Designing a small protein against a strand edge and a proline-bearing loop

An exposed strand offers backbone hydrogen bonds that water already satisfies, so a binder must replace them while also fitting the greasy and charged side chains nearby. That is the problem at this site on a putative ribonuclease H-like domain-containing protein from Senna tora. All structures and binding effects here are computed, not measured.

Target: MELEVAEPPECGSLKFNVDGSCWRHNNSISCGGVLRDSDGRWITGFVRRMGKGNSLTAEMWAIYSSLQIAWDNRLKDIIIETDSLLAITLIKDGVDRFHPLKPLVSAICNLADRIGNINFTHSFREGNRVANALASSGHCMDFGLYSLDIPPSSCILLVEDDIRGVLFPRGFAG

Starting binder, 78 residues: MSLTAEEFERLARERGALSDDDDVLMEYYSSEDDDERYVQLFVRNGDGRELFIFVNVTDMSDEEVVDYLLDDIREFLR

Predicted starting complex, target first:
């Protein structure tokens, strides 16, 4: 039997799964993320209510927020993982100087360069469920960045499922 | 005269929505292809908290844009 591991980082590497959330009825945007080690153990997480925008801006703020946390905690060698291929493409290829996201993309690239050894990767939605739950929870919070030293109760089962999937894959579901 | 980032900042401070410790960055975006206009606003308060707004203002007057943004800034700074 071959075990399929649910995308842990390399030994000694840290993975930051991030996601943005946008409510279409009022354009509220928030974001969230979870930093975990190679065993899937929770190191820190965040929720951030940003203001208003669209899904792409929420995704970009999620990525930027993870870099801010990494910088503030003196972390290096981090994999930043998102389910937004468009966000990854814009960060890797850049945008022209008149693009509305140019300032945020530039800030992301500059901060990633200052931290050192940042890799941006894509995940499937099932590999990003904790980040999605965190991002969704931010719409009802006061503005600001909230660090989470332990998983909130709303995420505990999702975190346990991710750890279980690393050790004991449940097969392929749709 | 069109509403500039400098004029918006002046108005926001005049109307008491921003203090001297708050930073504001505002930019307009438009495209001839679709005739849509957007405002991007970033606010950082003295405590380091941040507000981001990206909104379509195509059908809004300058005063409507100011009122709209200030409502969100006031909620953010409460």
């Amino acid at each position: 039997m071959e075990l399929e591991v649910a995308e842990p980082p390399e030994c000694g590497s840290l993975k930051f799964n991030v996601d943005g959330s946008c409510w279409r009825h009022n354009n509220s945007i928030s974001c969230g993320g979870v930093l975990r080690d190679s065993d899937g153990r929770w190191i820190t997480g965040f929720v951030r209510r940003m203001g208003k925008g669209n899904s792409l801006t929420a995704e970009m703020w999620a990525i930027y927020s993870s870099l801010q946390i990494a910088w503030d905690n003196r972390l290096k060698d981090i994999i930043i993982e998102t389910d937004s291929l468009l966000a990854i493409t814009l960060i890797k290829d850049g945008v022209d100087r008149f693009h509305p996201l140019k300032p945020l993309v530039s800030a992301i690239c500059n901060l990633a360069d200052r931290i050192g050894n940042i890799n941006f990767t894509h995940s499937f939605r099932e590999g990003n469920r904790v980040a999605n739950a965190l991002a969704s929870s931010g719409h009802c919070m006061d503005f600001g960045l909230y660090s989470l030293d332990i998983p909130p109760s709303s995420c505990i089962l999702l975190v346990e499922d991710d750890i279980r999937g690393v050790l004991f894959p449940r097969g392929f579901a749709g | 005269m069109s509403l500039t980032a400098e004029e918006f900042e002046r108005l926001a401070r005049e109307r008491g929505a921003l203090s001297d410790d708050d930073d504001v960055l505002m930019e307009y975006y438009s495209s001839e292809d679709d005739d849509e206009r957007y405002v991007q606003l970033f606010v950082r308060n003295g405590d380091g908290r941040e507000l981001f707004i990206f909104v379509n203002v195509t059908d809004m007057s300058d005063e409507e844009v100011v009122d709209y943004l200030l409502d969100d800034i006031r909620e953010f700074l409460r």

The binder's third strand initially pairs with the target's Met50 and Lys52, while its first two strands reach the target's Pro100 loop. Each round mutates the parent, the best binder so far.

Q: Are Glu50Tyr, Phe54Asn and Phe76Tyr together harmful or helpful?

A: Very harmful, the prediction says, and no reliable pose emerges. In the parent, Glu50 forms a salt bridge with target Arg48, Phe54 rests on target Pro100, and Phe76 meets target Phe143. Removing the charge or making either greasy contact more polar could be responsible.

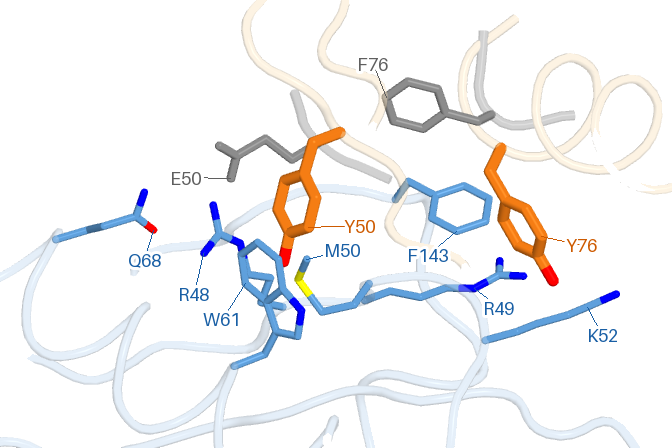
Glu50Tyr and Phe76Tyr overlaid on the parent's pose near target Arg48 and Phe143, with old side chains gray, new ones orange and target residues blue. In every panel, a dashed line is a polar contact in that particular model; only those that persist from model to model count as bonds in the text.

Q: Should I expect Arg49Phe to leave binding intact, or change it?

A: Expect a change, much for the worse. The binder's Arg49, on strand three, only grazes target Phe143, yet a ring there leaves no trustworthy pose. So light a contact does not explain the loss.

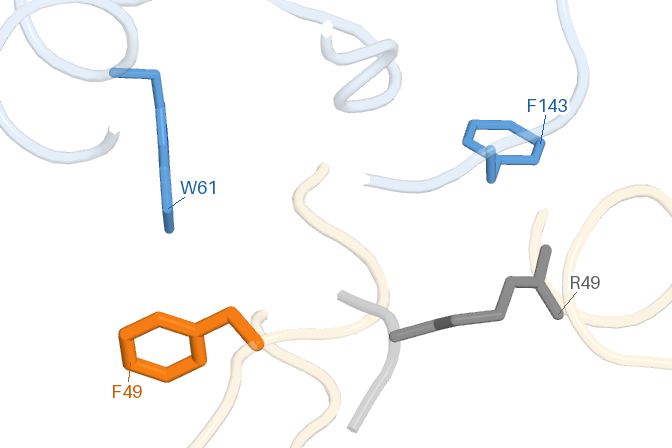
Arg49Phe overlaid on the parent's pose, with target Trp61 and Phe143.

Q: Up, down or flat: where do Tyr29Asp, Arg49Met and Tyr68Phe take binding?

A: Down, as modelled. On strand one, Tyr29 lies against target His99 and Pro100, whereas aspartate makes no lasting contact. Met49 stays peripheral, and Phe68 settles against target Lys52 as binder Asp72 loses its packing there. The uncovered loop is one plausible cause.

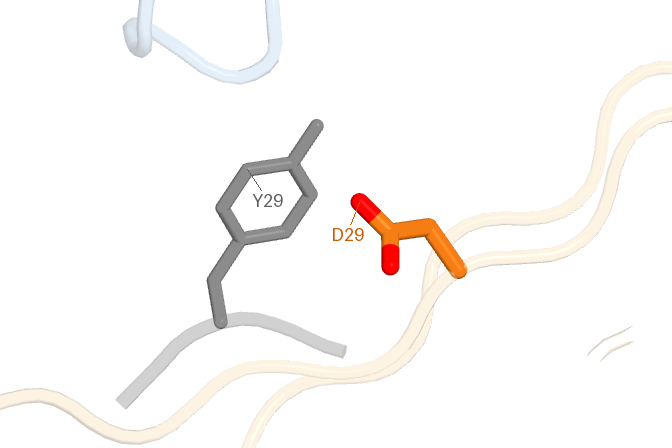
Tyr29Asp with the old binder laid onto the new pose, and no target residue near enough to draw.

Q: Is Ile53Val harmful or helpful?

A: Helpful, by prediction, and this becomes the parent. Both side chains suit a strand, and both merely brush target Lys52, so the contacts leave the gain unexplained.

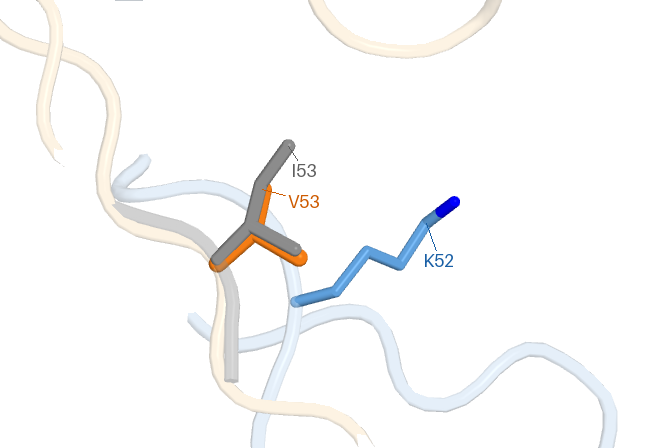
Ile53Val beside target Lys52.

Q: Should I expect Asp72Phe to preserve binding, or change it?

A: Expect a steep decline, with no dependable pose. From the second helix, Asp72 packs against target Lys52 and forms a salt bridge with it. Phenylalanine adds bulk and cannot answer that charge, which probably accounts for the loss.

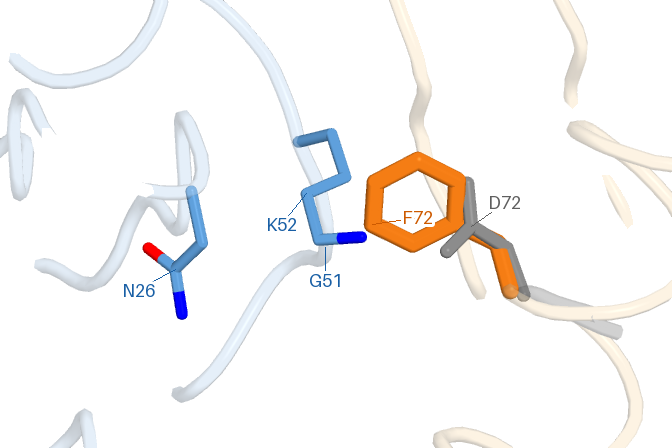
Asp72Phe overlaid on the parent's pose, with target Asn26, Gly51 and Lys52.

Q: Up, down or flat: how does Tyr29Thr affect binding?

A: About flat, in the model. Threonine gives up target His99 but still touches target Pro100 and hydrogen-bonds to its backbone. Binder Tyr38 and Phe54 also gain packing on that loop, perhaps compensating for the missing ring. The parent keeps Tyr29.

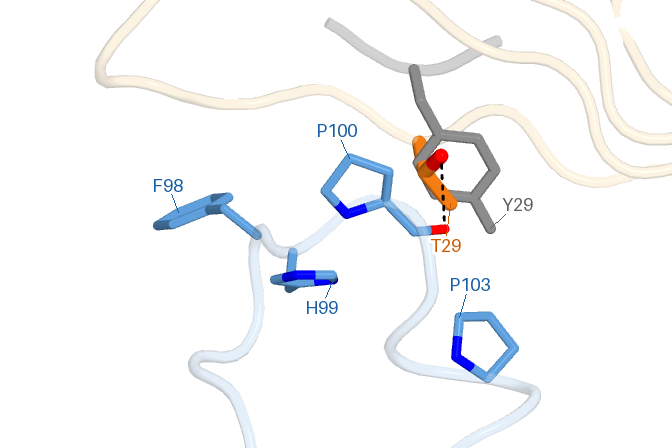
Tyr29Thr beside target His99, Pro100 and Pro103.

Q: Is Leu51Ala harmful or helpful?

A: Severely harmful, computationally, leaving no credible pose. Leu51 extends from strand three to target Phe143, and alanine's methyl is probably too short to cover that ring.

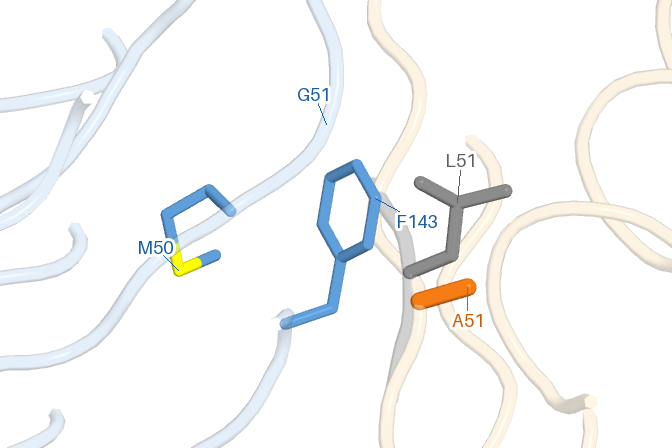
Leu51Ala with target Met50, Gly51 and Phe143.

Q: Should I expect Tyr29Arg, Asp33Tyr and Gln40Thr to leave binding as it is?

A: Expect a change for the better, and all three enter the parent. Arg29 trades tyrosine's contact with target His99 for one with Pro103, keeps Pro100, and hydrogen-bonds to the target's Arg97 backbone. Position 33 still has no stable partner, and position 40 remains marginal. Binder Phe54 gains target Asn54 and Leu101. Arginine's long stem and polar tip seem suited to this loop, but its share is not isolated.

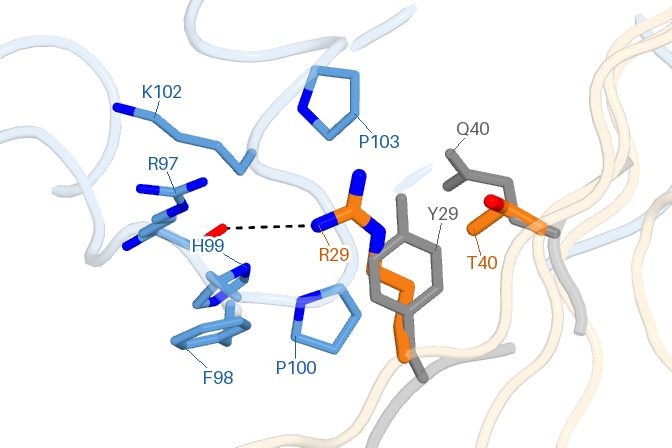
Tyr29Arg and Gln40Thr near target Arg97, Pro100 and Pro103.

Q: Up, down or flat: what do Phe42Ile, Arg49Met and Tyr68Met do?

A: Sharply down, the calculation suggests. On strand two, isoleucine loses the contact Phe42 makes with target Trp61. Met49 touches target Phe143 but lacks the hydrogen bond that arginine makes to its backbone in this parent. Position 68 barely reaches the target either way. Either lost interaction could matter.

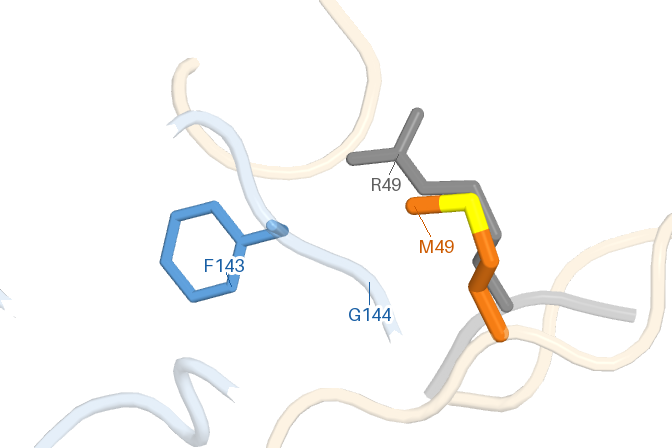
Arg49Met beside target Phe143 and Gly144.

Q: Is Phe52Glu harmful or helpful?

A: Strongly harmful, it is predicted, and no convincing pose remains. Phe52 pairs its backbone with target Met50 and Lys52 and lays its ring on target Thr57 and Trp61. Burying a carboxylate on this largely nonpolar patch would likely be costly.

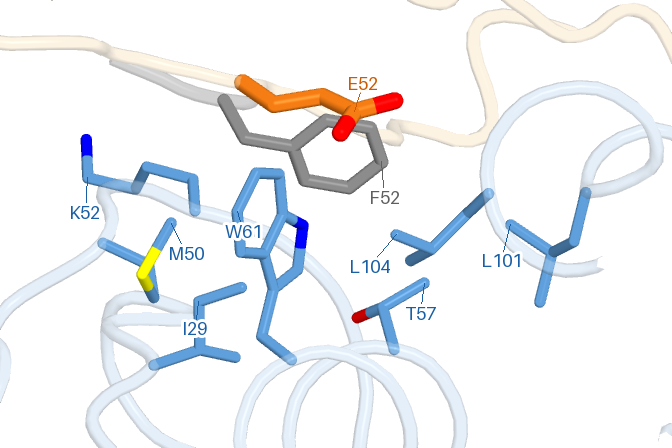
Phe52Glu overlaid on the parent's pose, with target Met50, Lys52, Thr57 and Trp61.

Q: Should I expect Arg29Gln, Glu32Pro and Thr40Ile to preserve binding, or change it?

A: Expect it to worsen greatly, without a reliable pose. The mutations remove the arginine that lies along the target's loop and enlarge the marginal residue at 40. Replacing Glu32 should relieve repulsion from target Asp96, but proline lacks a backbone NH and may disrupt strand one. These effects cannot be separated.

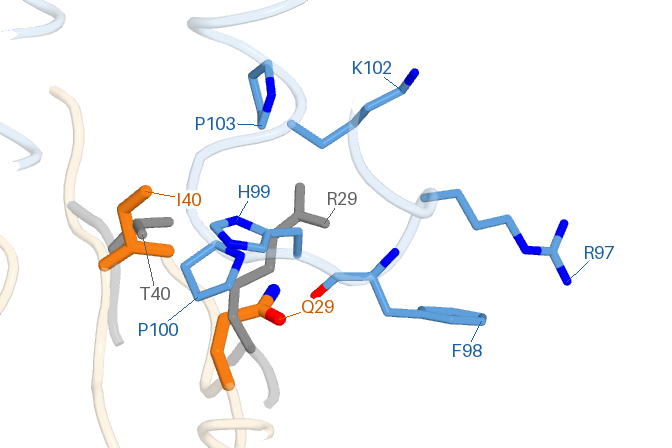
Arg29Gln and Thr40Ile near target Arg97, Pro100 and Pro103.

Q: Up, down or flat: how does Phe54Tyr affect binding?

A: Far down, as computed. The backbone bond to target Lys52 survives, as does packing on target Asn54 and Pro100, but the ring leaves target Thr57 and Leu101 and meets Gly53. The added hydroxyl seems not to fit the original seat.

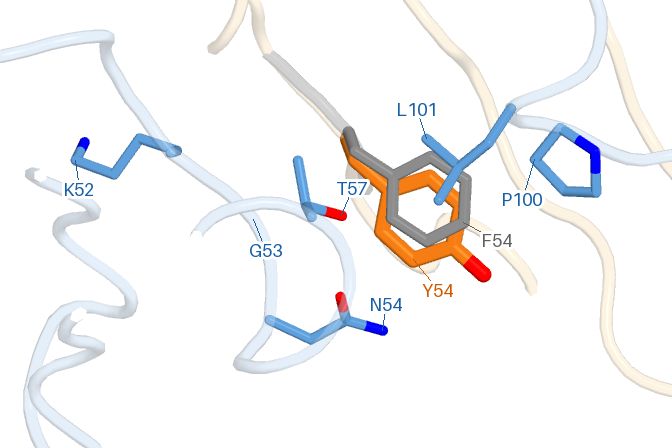
Phe54Tyr among target Gly53, Asn54, Thr57, Pro100 and Leu101.

Q: Is Gly46Pro harmful or helpful?

A: Very harmful, in the model, with no trustworthy pose. Gly46 has no steady target partner, but it sits in the loop leading into strand three. Rigid proline may forbid a turn that glycine allows.

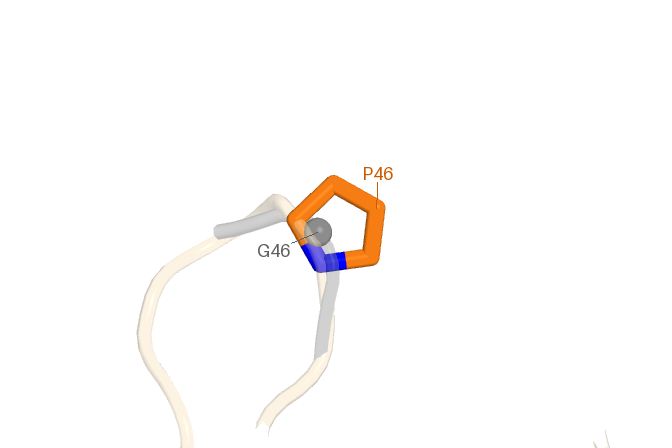
Gly46Pro overlaid on the parent's pose, with no target residue near enough to draw.

Q: Should I expect Phe52Tyr to leave binding intact, or change it?

A: Expect it to stay about intact. Tyrosine keeps the strand pairing and the packing on target Thr57 and Trp61, and also touches target Ile29 and Met50. This position apparently has room for a hydroxyl, though the parent retains phenylalanine.

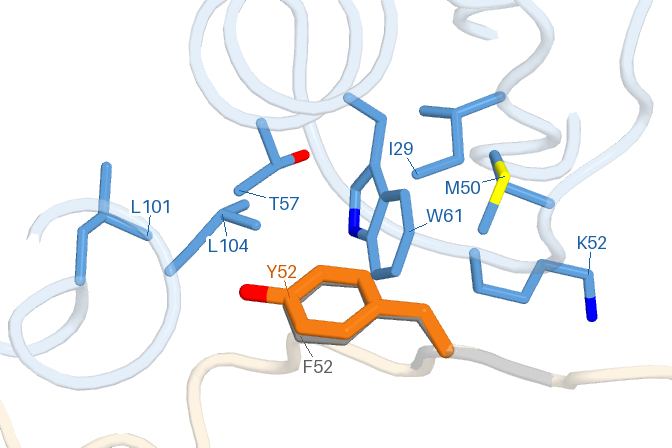
Phe52Tyr among target Ile29, Met50, Thr57 and Trp61.

Q: Up, down or flat: what does Phe52Trp do?

A: Steeply down, by prediction, and no dependable pose is found. The space by target Thr57 and Trp61 accepts phenylalanine or tyrosine, so the wider double ring is probably too bulky.

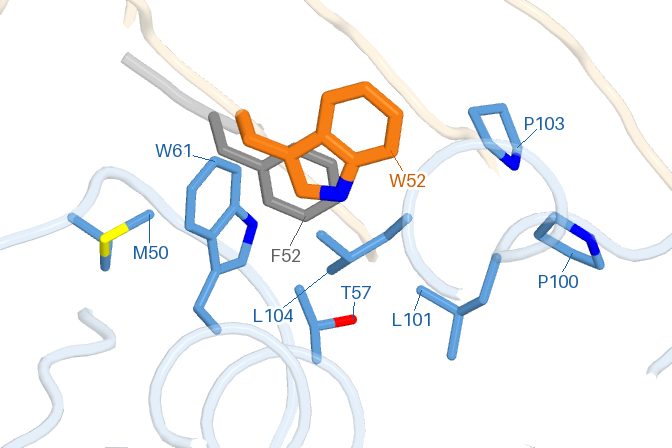
Phe52Trp near target Thr57, Trp61, Leu101 and Leu104.

Q: Are Phe52Ile, Phe54His and Phe76Leu together harmful or helpful?

A: Markedly harmful, according to the model. Ile52 keeps target Trp61 but loses Thr57, and its backbone pairing shifts from target Met50 to Gly51. His54 retains most of phenylalanine's contacts, Leu76 still meets target Phe143, and binder Phe42 comes off target Trp61. The fit may be looser, though no single mutation can be blamed.

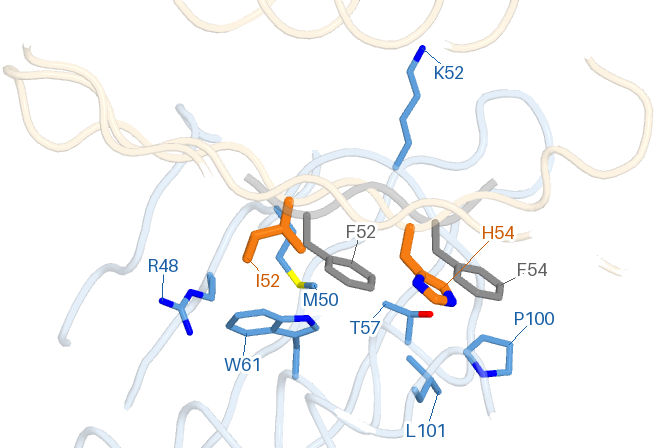
Phe52Ile and Phe54His near target Met50, Thr57, Trp61 and Pro100.

Q: Should I expect Ser31Thr to preserve binding, or change it?

A: Expect a change for the better, and it is kept. Both residues lie against target Pro100, but binder Tyr33 now hydrogen-bonds to target Asp96 and packs on it and Phe98. Arg29 meanwhile loses its bond to target Arg97 and its packing on Pro100. Threonine favors strands and may steady strand one, positioning Tyr33.

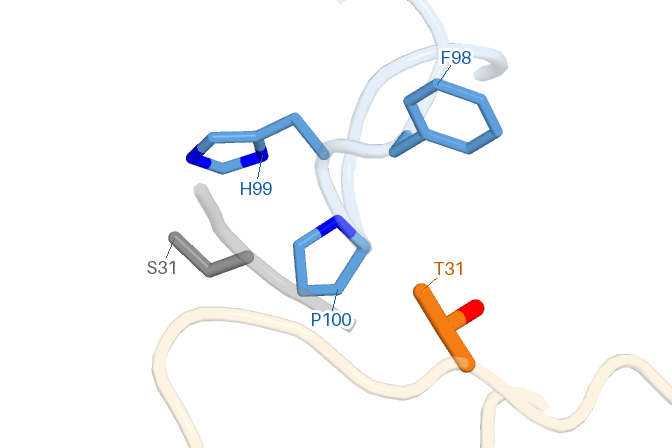
Ser31Thr with the old binder laid onto the new pose, beside target Phe98, His99 and Pro100.

That variant is the best overall, carrying Tyr29Arg, Ser31Thr, Asp33Tyr, Gln40Thr and Ile53Val. It is predicted to bind far better than the starting design, with a confidently modelled interface.

Final binder: MSLTAEEFERLARERGALSDDDDVLMEYRSTEYDDERYVTLFVRNGDGRELFVFVNVTDMSDEEVVDYLLDDIREFLR

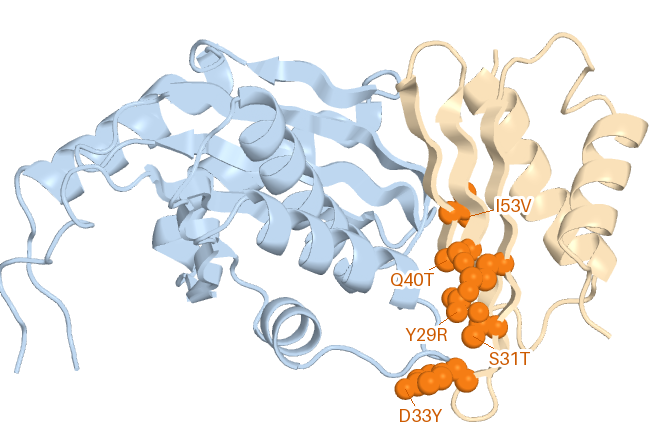
The final complex, with the target pale blue, the binder pale orange and side chains that differ from the start as orange spheres.

The predictions favor a binder strand paired with target Met50 and Lys52, carrying phenylalanine or tyrosine at 52, valine at 53 and phenylalanine at 54. They favor nonpolar cover for the target's aromatics, with Phe42 on Trp61, and Leu51 and Phe76 on Phe143. Binder Asp72, Glu50 and Glu75 answer target Lys52, Arg48 and Arg49 respectively, although only Asp72 is tested alone. Along the target's Pro100 loop, the favored combination is Arg29, which in the final model hydrogen-bonds to the His99 and Pro100 backbone, with Thr31 and Tyr33.

At binder positions, the predictions argue against glutamate or tryptophan at 52, tyrosine at 54, alanine at 51, phenylalanine at 49 or 72, and proline in the turn at 46.